The target is a KTSC domain-containing protein from Terrilactibacillus, and the sequence below may be one domain of it. The binder is a nanobody of 125 residues. Every structure, contact and outcome on this page is computed, and nothing has been measured at the bench.

Target sequence: MVMNYTTFNRALSELTSFDTIGYDRKTMQLKVLFFDGSTKIFTEVAEKIIYEFLLTDDKENYYQTTLRQFPTL
Starting nanobody, the first template: QVQLVESGGGSVQAGGSLRLSCAASGSISSFYTAGWFRQAPGKEREGVAALVIPLGLTYYANSVKGRFTVSLDNAKNTVYLQMNSLKPEDTALYYCAAADSFIFGLLSEEDYDYWGQGTQVTVSA

The two are predicted to dock like this:
Amino acid sequence: MVMNYTTFNRALSELTSFDTIGYDRKTMQLKVLFFDGSTKIFTEVAEKIIYEFLLTDDKENYYQTTLRQFPTL
Amino acid sequence: QVQLVESGGGSVQAGGSLRLSCAASGSISSFYTAGWFRQAPGKEREGVAALVIPLGLTYYANSVKGRFTVSLDNAKNTVYLQMNSLKPEDTALYYCAAADSFIFGLLSEEDYDYWGQGTQVTVSA
């Protein structure tokens, strides 16, 4: 399992609790690295959801309304 | 070795159209993402368009949105870049690129593994 990571520009993304995510296309797992040092792994996250998140102008809202709905480990 | 070969470049007057082709030595559909990049004289290479092949998802640089369209013809093993309403600013060497795994940066050249040699597009006023 190899998870790819990306880090967002905090000022441009307007994210409040994390700036770094990892994604593994094969397992459909999204890992979120929070500023407080905790992590969360969301499962059943199709890659098209990842691209919707990457492309949205309101990433905080997308996280709160969409990404948080996926099952967690 | 995987090879990408661009074709269809040429000279056209502003307002004209060109279609670029990118053929792969293997199956193009085995790649995850295909991308088009361009480099104008004296400038850094920039991403123009991308296609996430399994999803059919397209993404474009703001400077070409509405004018350029990327597509795949699986039967011909070819990715196309249709360029309409061309401007002198579109003059550049155009490169086809491909990645064989998931990438975050669809227009980031660093994420692409395979590259063609480029085809010249020249748009005169």

Numbering runs sequentially along each chain. The site on the target combines strand residues Y5, T6, I21, G22 and Y23, loop residues N4 and R25, and helix residues E47, K48, I50, Y51, E52, L54 and L55. It is largely greasy and aromatic, with charge at its edge from R25, E47 and K48.

In the starting model, three binder loops cover this site. In CDR1, Y32 lies against target R25 and E47 and hydrogen-bonds to E47. In CDR2, V52, L55 and L57 all touch target Y51, L55 also reaches E47 and K48, and Y59 meets target L55. In CDR3, F102 sits among Y23, R25 and Y51, F104 fills a pocket formed by N4, Y5, T6, I21, Y23 and L54, and L106 rests on Y51. The backbones of F102 and I103 hydrogen-bond to N4 and Y51.

Round 1 edits Y32W in CDR1 and L55H in CDR2. With the pair installed, the binder is predicted to prove inferior, so the template stays. Y32 gives up a tyrosine hydroxyl near E47, and L55 gives up a greasy side chain against E47, K48 and Y51. The variant's model is too uncertain to show which loss matters; swapping leucine for a more polar ring may weaken the packing.

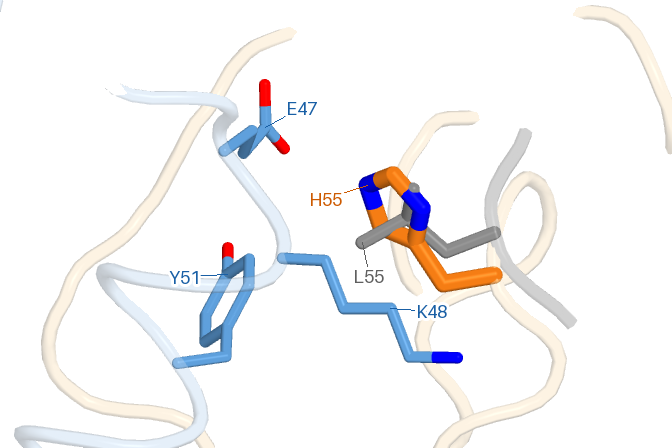
L55H, with the old side chain in gray, the new one in orange and target residues E47, K48 and Y51 in blue. Throughout, dashed lines are the polar contacts of just the one model drawn; the discussion ignores those that don't recur across predictions.

Round 2 edits Y32R in CDR1 and F104S in CDR3. The binder with both should bind the target less avidly than the running best, by prediction, and the template is kept. F104 is the side chain buried among N4, Y5, T6, I21, Y23 and L54. Serine is small and polar, so it probably leaves much of that pocket empty. Y32R also puts positive charge near R25, and the two effects cannot be separated.

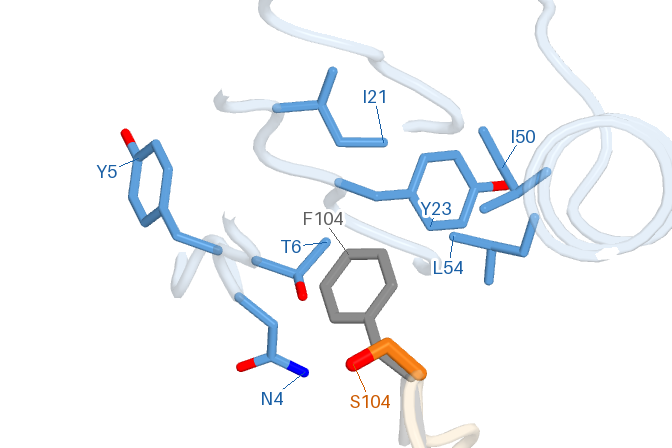
F104S laid onto the earlier design's pose, with N4, Y5, T6, I21, Y23, I50 and L54 of the target.

Round 3 edits Y32I, L55I and F102L. The modelled binder is a weaker hit than the running best, and the template is unchanged. All three positions touch the target: Y32 at R25 and E47, L55 at E47, K48 and Y51, F102 at Y23, R25 and Y51. The edits remove two aromatic rings at once, which plausibly thins the contact, but no reliable pose comes back to confirm it.

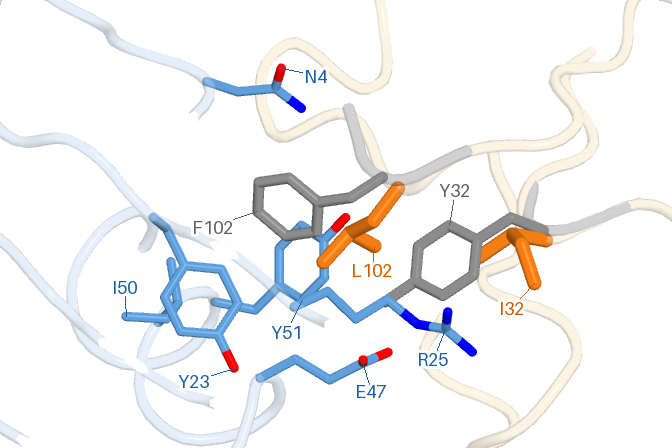
F102L and Y32I laid onto the earlier design's pose, near target N4, Y23, R25, E47, I50 and Y51.

Round 4 edits L55S, L57I and F104L. Modeling suggests that the binder loses affinity for the target, and the template stands. L55 and L57 both cover target Y51 from CDR2, while F104 occupies the strand-side pocket. Leucine at 104 is still greasy but lacks the flat ring, and serine at 55 is polar and short. Either could contribute; the model leaves the new contacts unresolved.

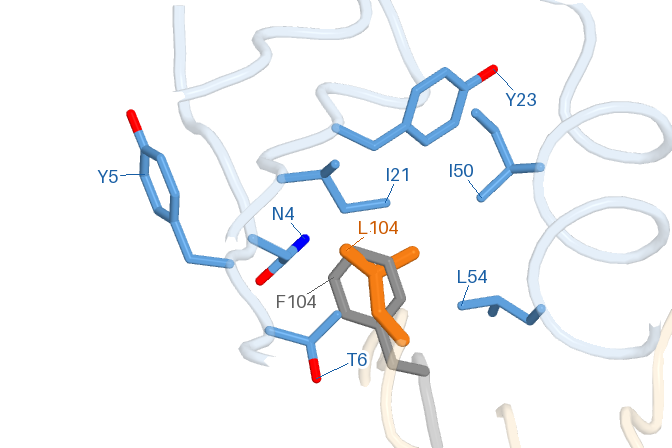
F104L beside target residues N4, Y5, T6, I21, Y23, I50 and L54.

Round 5 edits T33V, V52I and S108D. With these installed, the binder is expected to be inferior, and nothing is carried forward. Only V52 has a steady contact in the template, against target Y51; T33 and S108 have none. V52I adds a little bulk at that contact, but the prediction is too unsure of the pose to say whether this, or either partner, causes the drop.

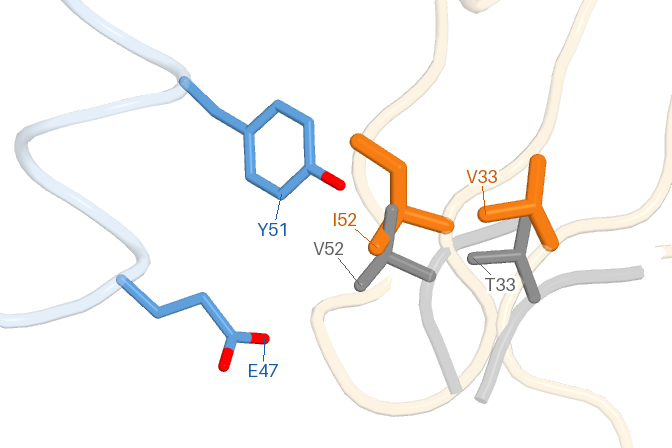
V52I and T33V, with target residues E47 and Y51.

Round 6 edits V52T, Y59G and F102Y. The binder with this trio should bind less avidly than the running best, according to the prediction, and the template remains. V52 touches Y51, Y59 touches target L55, and F102 lies among Y23, R25 and Y51. Y59G strips away a whole side chain, and F102Y adds a hydroxyl to a mostly greasy contact. Any of the three may be at fault, since the interface is not confidently modelled.

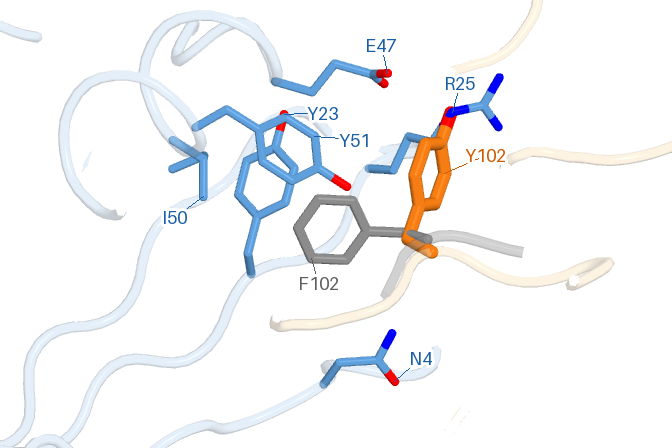
F102Y laid onto the earlier design's pose, with N4, Y23, R25, E47, I50 and Y51 of the target.

Round 7 edits Y32W, L55T and L106N. This binder is computed to be a weaker hit than the running best; the template holds. L55 and L106 both give greasy contact to Y51, and both become smaller or more polar here, a likely cost against an aromatic ring. Y32W also appears in round 1, again with a polar residue at 55, so its own effect stays unknown.

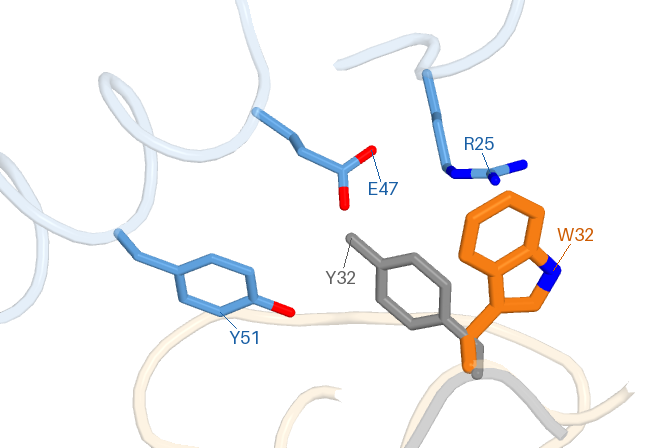
Y32W laid onto the earlier design's pose, near target R25, E47 and Y51.

Round 8 edits Y32H, F102Q and I103L. Modeling suggests that the binder loses affinity for the target, and the template is retained. F102Q replaces an aromatic ring with a polar chain between Y23, R25 and Y51, which probably suits those neighbors less well. I103 meets Y51 through its backbone, so I103L need not remove that bond directly. The variant's pose is not dependable enough to check.

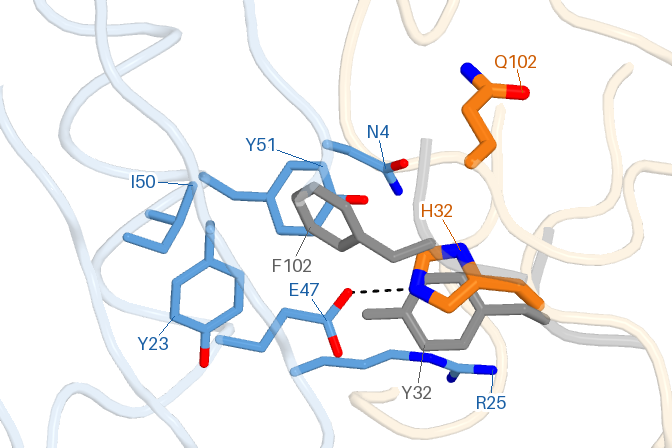
F102Q and Y32H, with target residues N4, Y23, R25, E47, I50 and Y51.

Round 9 edits Y59T in CDR2, and G105R and D111E in CDR3. With them installed, the binder is predicted to prove superior, and all three pass into the new template. R105 now hydrogen-bonds to T6 and to the backbone of T7, where G105 had no steady contact; a long, polar side chain can plausibly do this. T59 keeps only a slight touch on target L55, and E111, like D111, has no steady contact. Y32 gains contact with Y51, while F102 loses its backbone bond to N4. The gain belongs to the set.

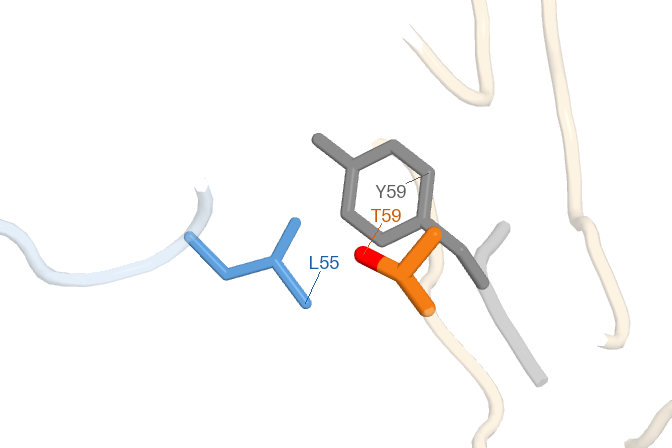
Y59T beside target residue L55.

Round 10 edits I103L, F104Y and R105E. The binder with these changes should bind less avidly than the new running best, by prediction, and the template stays as round 9 left it. E105 has neither of R105's hydrogen bonds. Y104 gains bonds to the backbones of N4 and Y23 but no longer packs against I21 or Y23. L103 keeps the backbone bond to Y51. Losing the arginine's bonds and some greasy contact may outweigh the new polar ones.

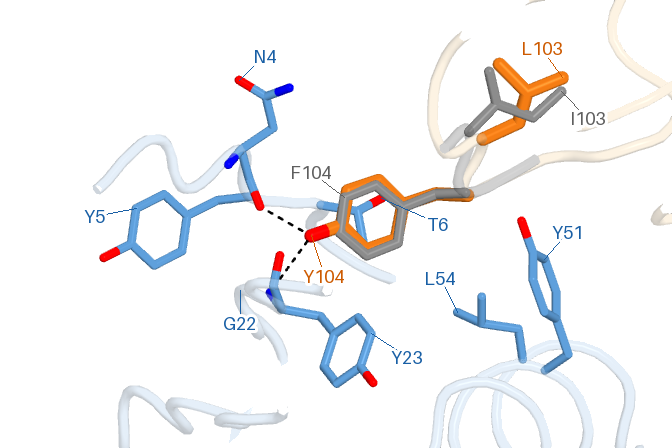
F104Y and I103L, with target residues N4, Y5, T6, G22, Y23, Y51 and L54.

Round 11 edits F31D in CDR1, L55Y in CDR2 and I103M in CDR3. This is a much stronger predicted hit than the running best, and all three edits join the template. Y55 keeps L55's contacts with E47 and Y51, adds K48, and hydrogen-bonds to E47. Y32 loses its own bond and packing at E47, along with its contact with R25. Elsewhere the D100 backbone now bonds to R25, F102 packs against R25, and L106 reaches target L55. M103 keeps the backbone bond to Y51. A tyrosine offers both a ring and a hydroxyl, which likely suits this mixed patch, though the three edits are not tested apart.

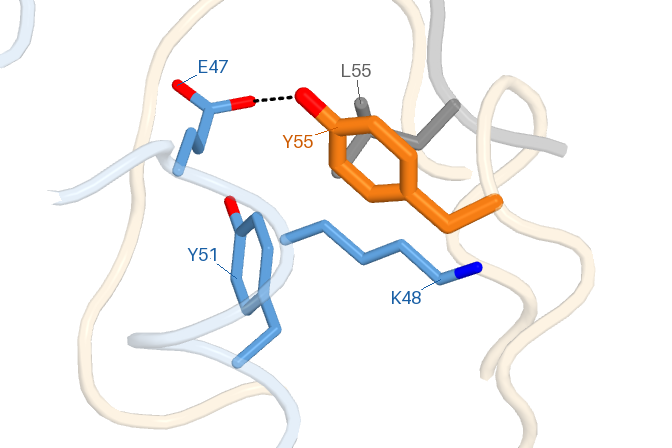
L55Y, with target residues E47, K48 and Y51.

Round 12 edits F102N and F104N. Modeling suggests that the binder loses a great deal of affinity for the target, and the template is kept. In the current template F102 reaches Y23, R25, E47, I50, Y51 and L54, and F104 still fills its pocket. Asparagine is smaller and polar at both places, so a large loss of greasy contact is the likely reason, even without a trustworthy pose.

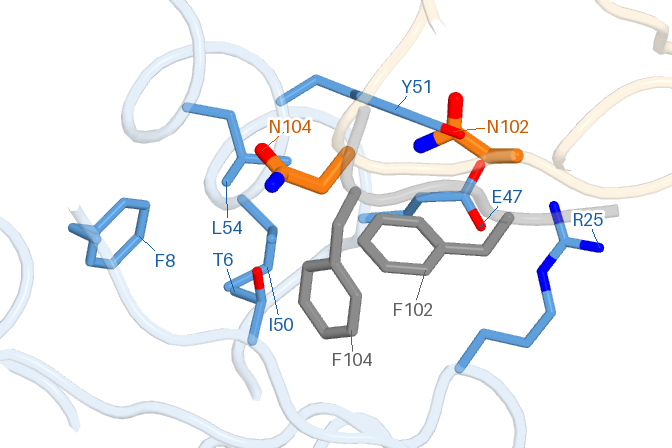
F104N and F102N laid onto the earlier design's pose, near target T6, F8, R25, E47, I50, Y51 and L54.

Round 13 edits T33V and A34V, side by side in CDR1. With both installed, the binder is predicted to be superior, and both are carried forward. The contacts hardly explain it: position 33 grazes Y51 before and after, and position 34 has no steady contact either way. The valines may act through the loop itself, but that is a guess. T33V also features in round 5's losing set, so its partners or the template must matter.

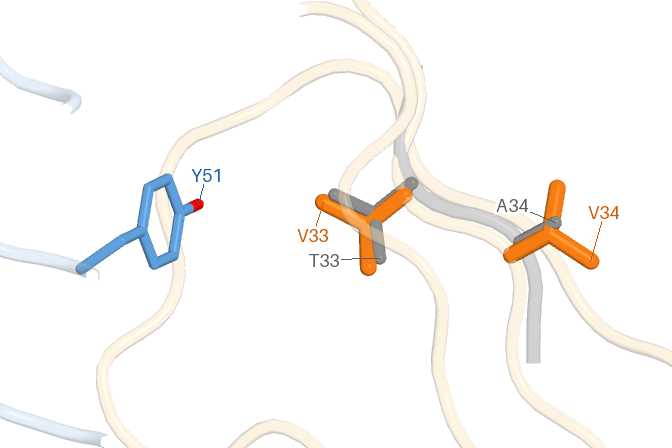
T33V and A34V, with target residue Y51.

Round 14 edits Y55F and F102L. The binder with this pair should bind far less avidly than the running best, the model predicts, so the template stays. F55 keeps the packing on E47, K48 and Y51 but loses the hydrogen bond to E47. L102 drops R25, I50 and L54, and F104 loses I21, G22 and Y23. The missing hydroxyl and the missing ring are both plausible causes.

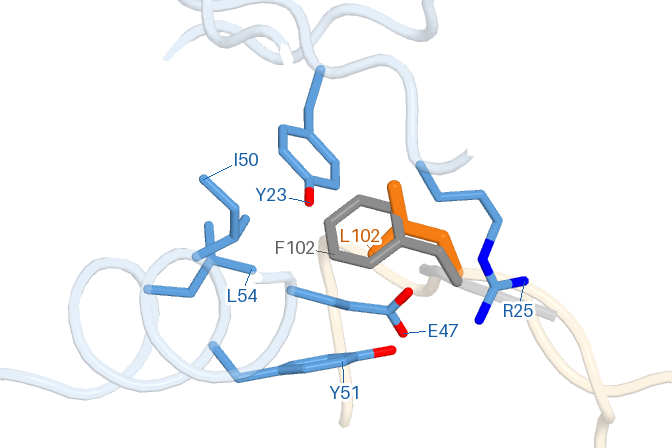
F102L, with target residues Y23, R25, E47, I50, Y51 and L54.

Round 15 edits Y55F, F102L and F104A. The result is a far weaker predicted hit than the running best, and the template is unchanged. This is round 14's pair plus the removal of F104's ring, which leaves little to fill the strand-side pocket. The model no longer settles on a clear interface, so the added cost of F104A cannot be read out.

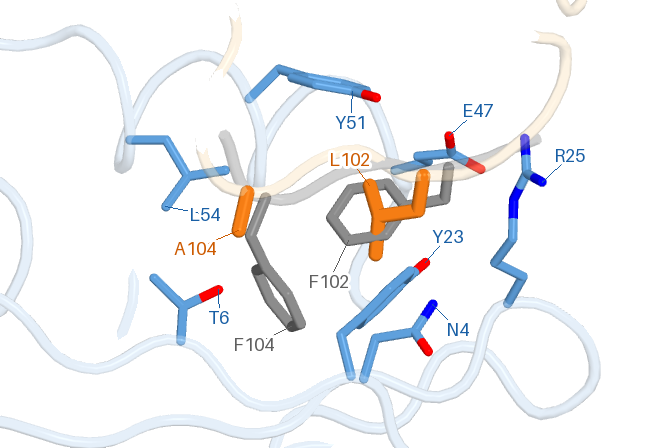
F102L and F104A, near target residues N4, T6, Y23, R25, E47, Y51 and L54.

Round 16 edits Y55L, F102L and M103V. Modeling suggests that the binder loses much of its affinity for the target, and the template is retained. L55 contacts K48 and Y51 but gives up E47 altogether. L102 loses R25 and L54, F104 loses I21 and G22, and T59 loses target L55. V103 preserves the backbone bond to Y51, so the shrinking side-chain contact is the likelier problem.

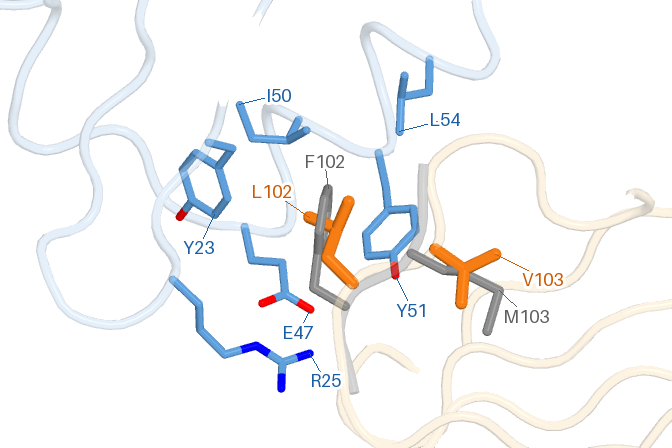
F102L and M103V, with target residues Y23, R25, E47, I50, Y51 and L54.

Round 17 edits D31I, V52I and E109P. With these installed, the binder is predicted to be far inferior, and the template stays. I52 still packs on Y51, and Y32 regains its bond to E47. Against that, L57 loses Y51, F102 loses L54, and the D100 backbone loses its bond to R25. D31I also removes a negative charge close to the positive R25, a plausible cost, but the edits are not separated.

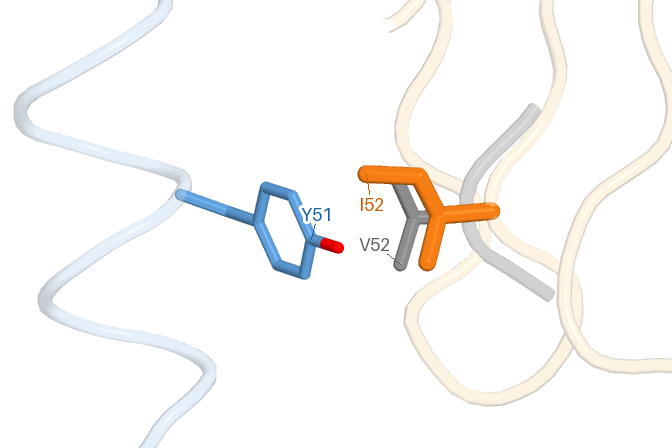
V52I beside target residue Y51.

Round 18 edits F102L and M103G. The binder with both should bind far less avidly than the running best, by prediction, and the template is kept. Y55 is untouched this time. L102 again loses R25, I50 and L54, F104 loses I21 and G22, and the D100 backbone bond to R25 disappears. G103 keeps its backbone bond to Y51. Less bulk at 102 is a likely contributor, though glycine may also loosen the loop.

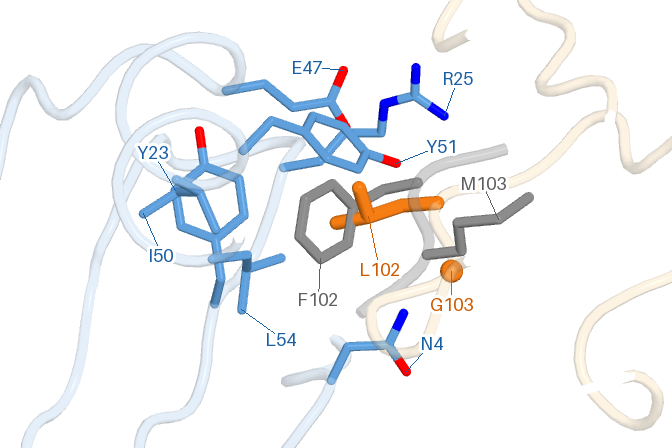
F102L and M103G, with target residues N4, Y23, R25, E47, I50, Y51 and L54.

The best design overall is therefore the round 13 template, which carries F31D, T33V, A34V, L55Y, Y59T, I103M, G105R and D111E. It is predicted to be far better than the start, with a confidently modelled interface.

Final sequence: QVQLVESGGGSVQAGGSLRLSCAASGSISSDYVVGWFRQAPGKEREGVAALVIPYGLTTYANSVKGRFTVSLDNAKNTVYLQMNSLKPEDTALYYCAAADSFMFRLLSEEEYDYWGQGTQVTVSA

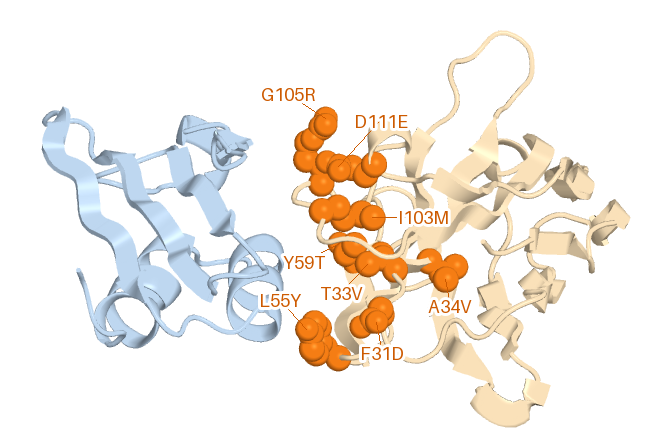
The whole complex, with the target in pale blue, the binder in pale orange and the side chains that differ from the start as orange spheres.

What this target wants, as far as the predictions go, is a greasy, aromatic CDR3 with a polar touch from CDR2. F102 and F104 carry most of the contact. The predictions favor phenylalanine at both: leucine, tyrosine, glutamine and asparagine at 102, and serine, leucine, tyrosine, asparagine and alanine at 104, all appear only in losing sets. None was tried alone, so the cost of each remains uncertain.

At binder position 55, tyrosine is favored, because it packs on E47, K48 and Y51 and also bonds to E47. Small or polar replacements are best avoided, and phenylalanine and leucine lose that bond, though always alongside F102L. V52, L57 and L106 supply greasy contact to Y51 or target L55, and no set that changes them wins. Threonine is enough at 59. At 103 the backbone bond to Y51 survives several side chains, and methionine sits in the best design.

Near R25, an acidic residue at 31 looks sensible but is unproven on its own. R105 arrives with a gain, yet its bonds to T6 and T7 are not among the final model's steady contacts, so its role is open. Y32 contacts nothing steadily in the final model, which suggests that Y55 has taken over at E47.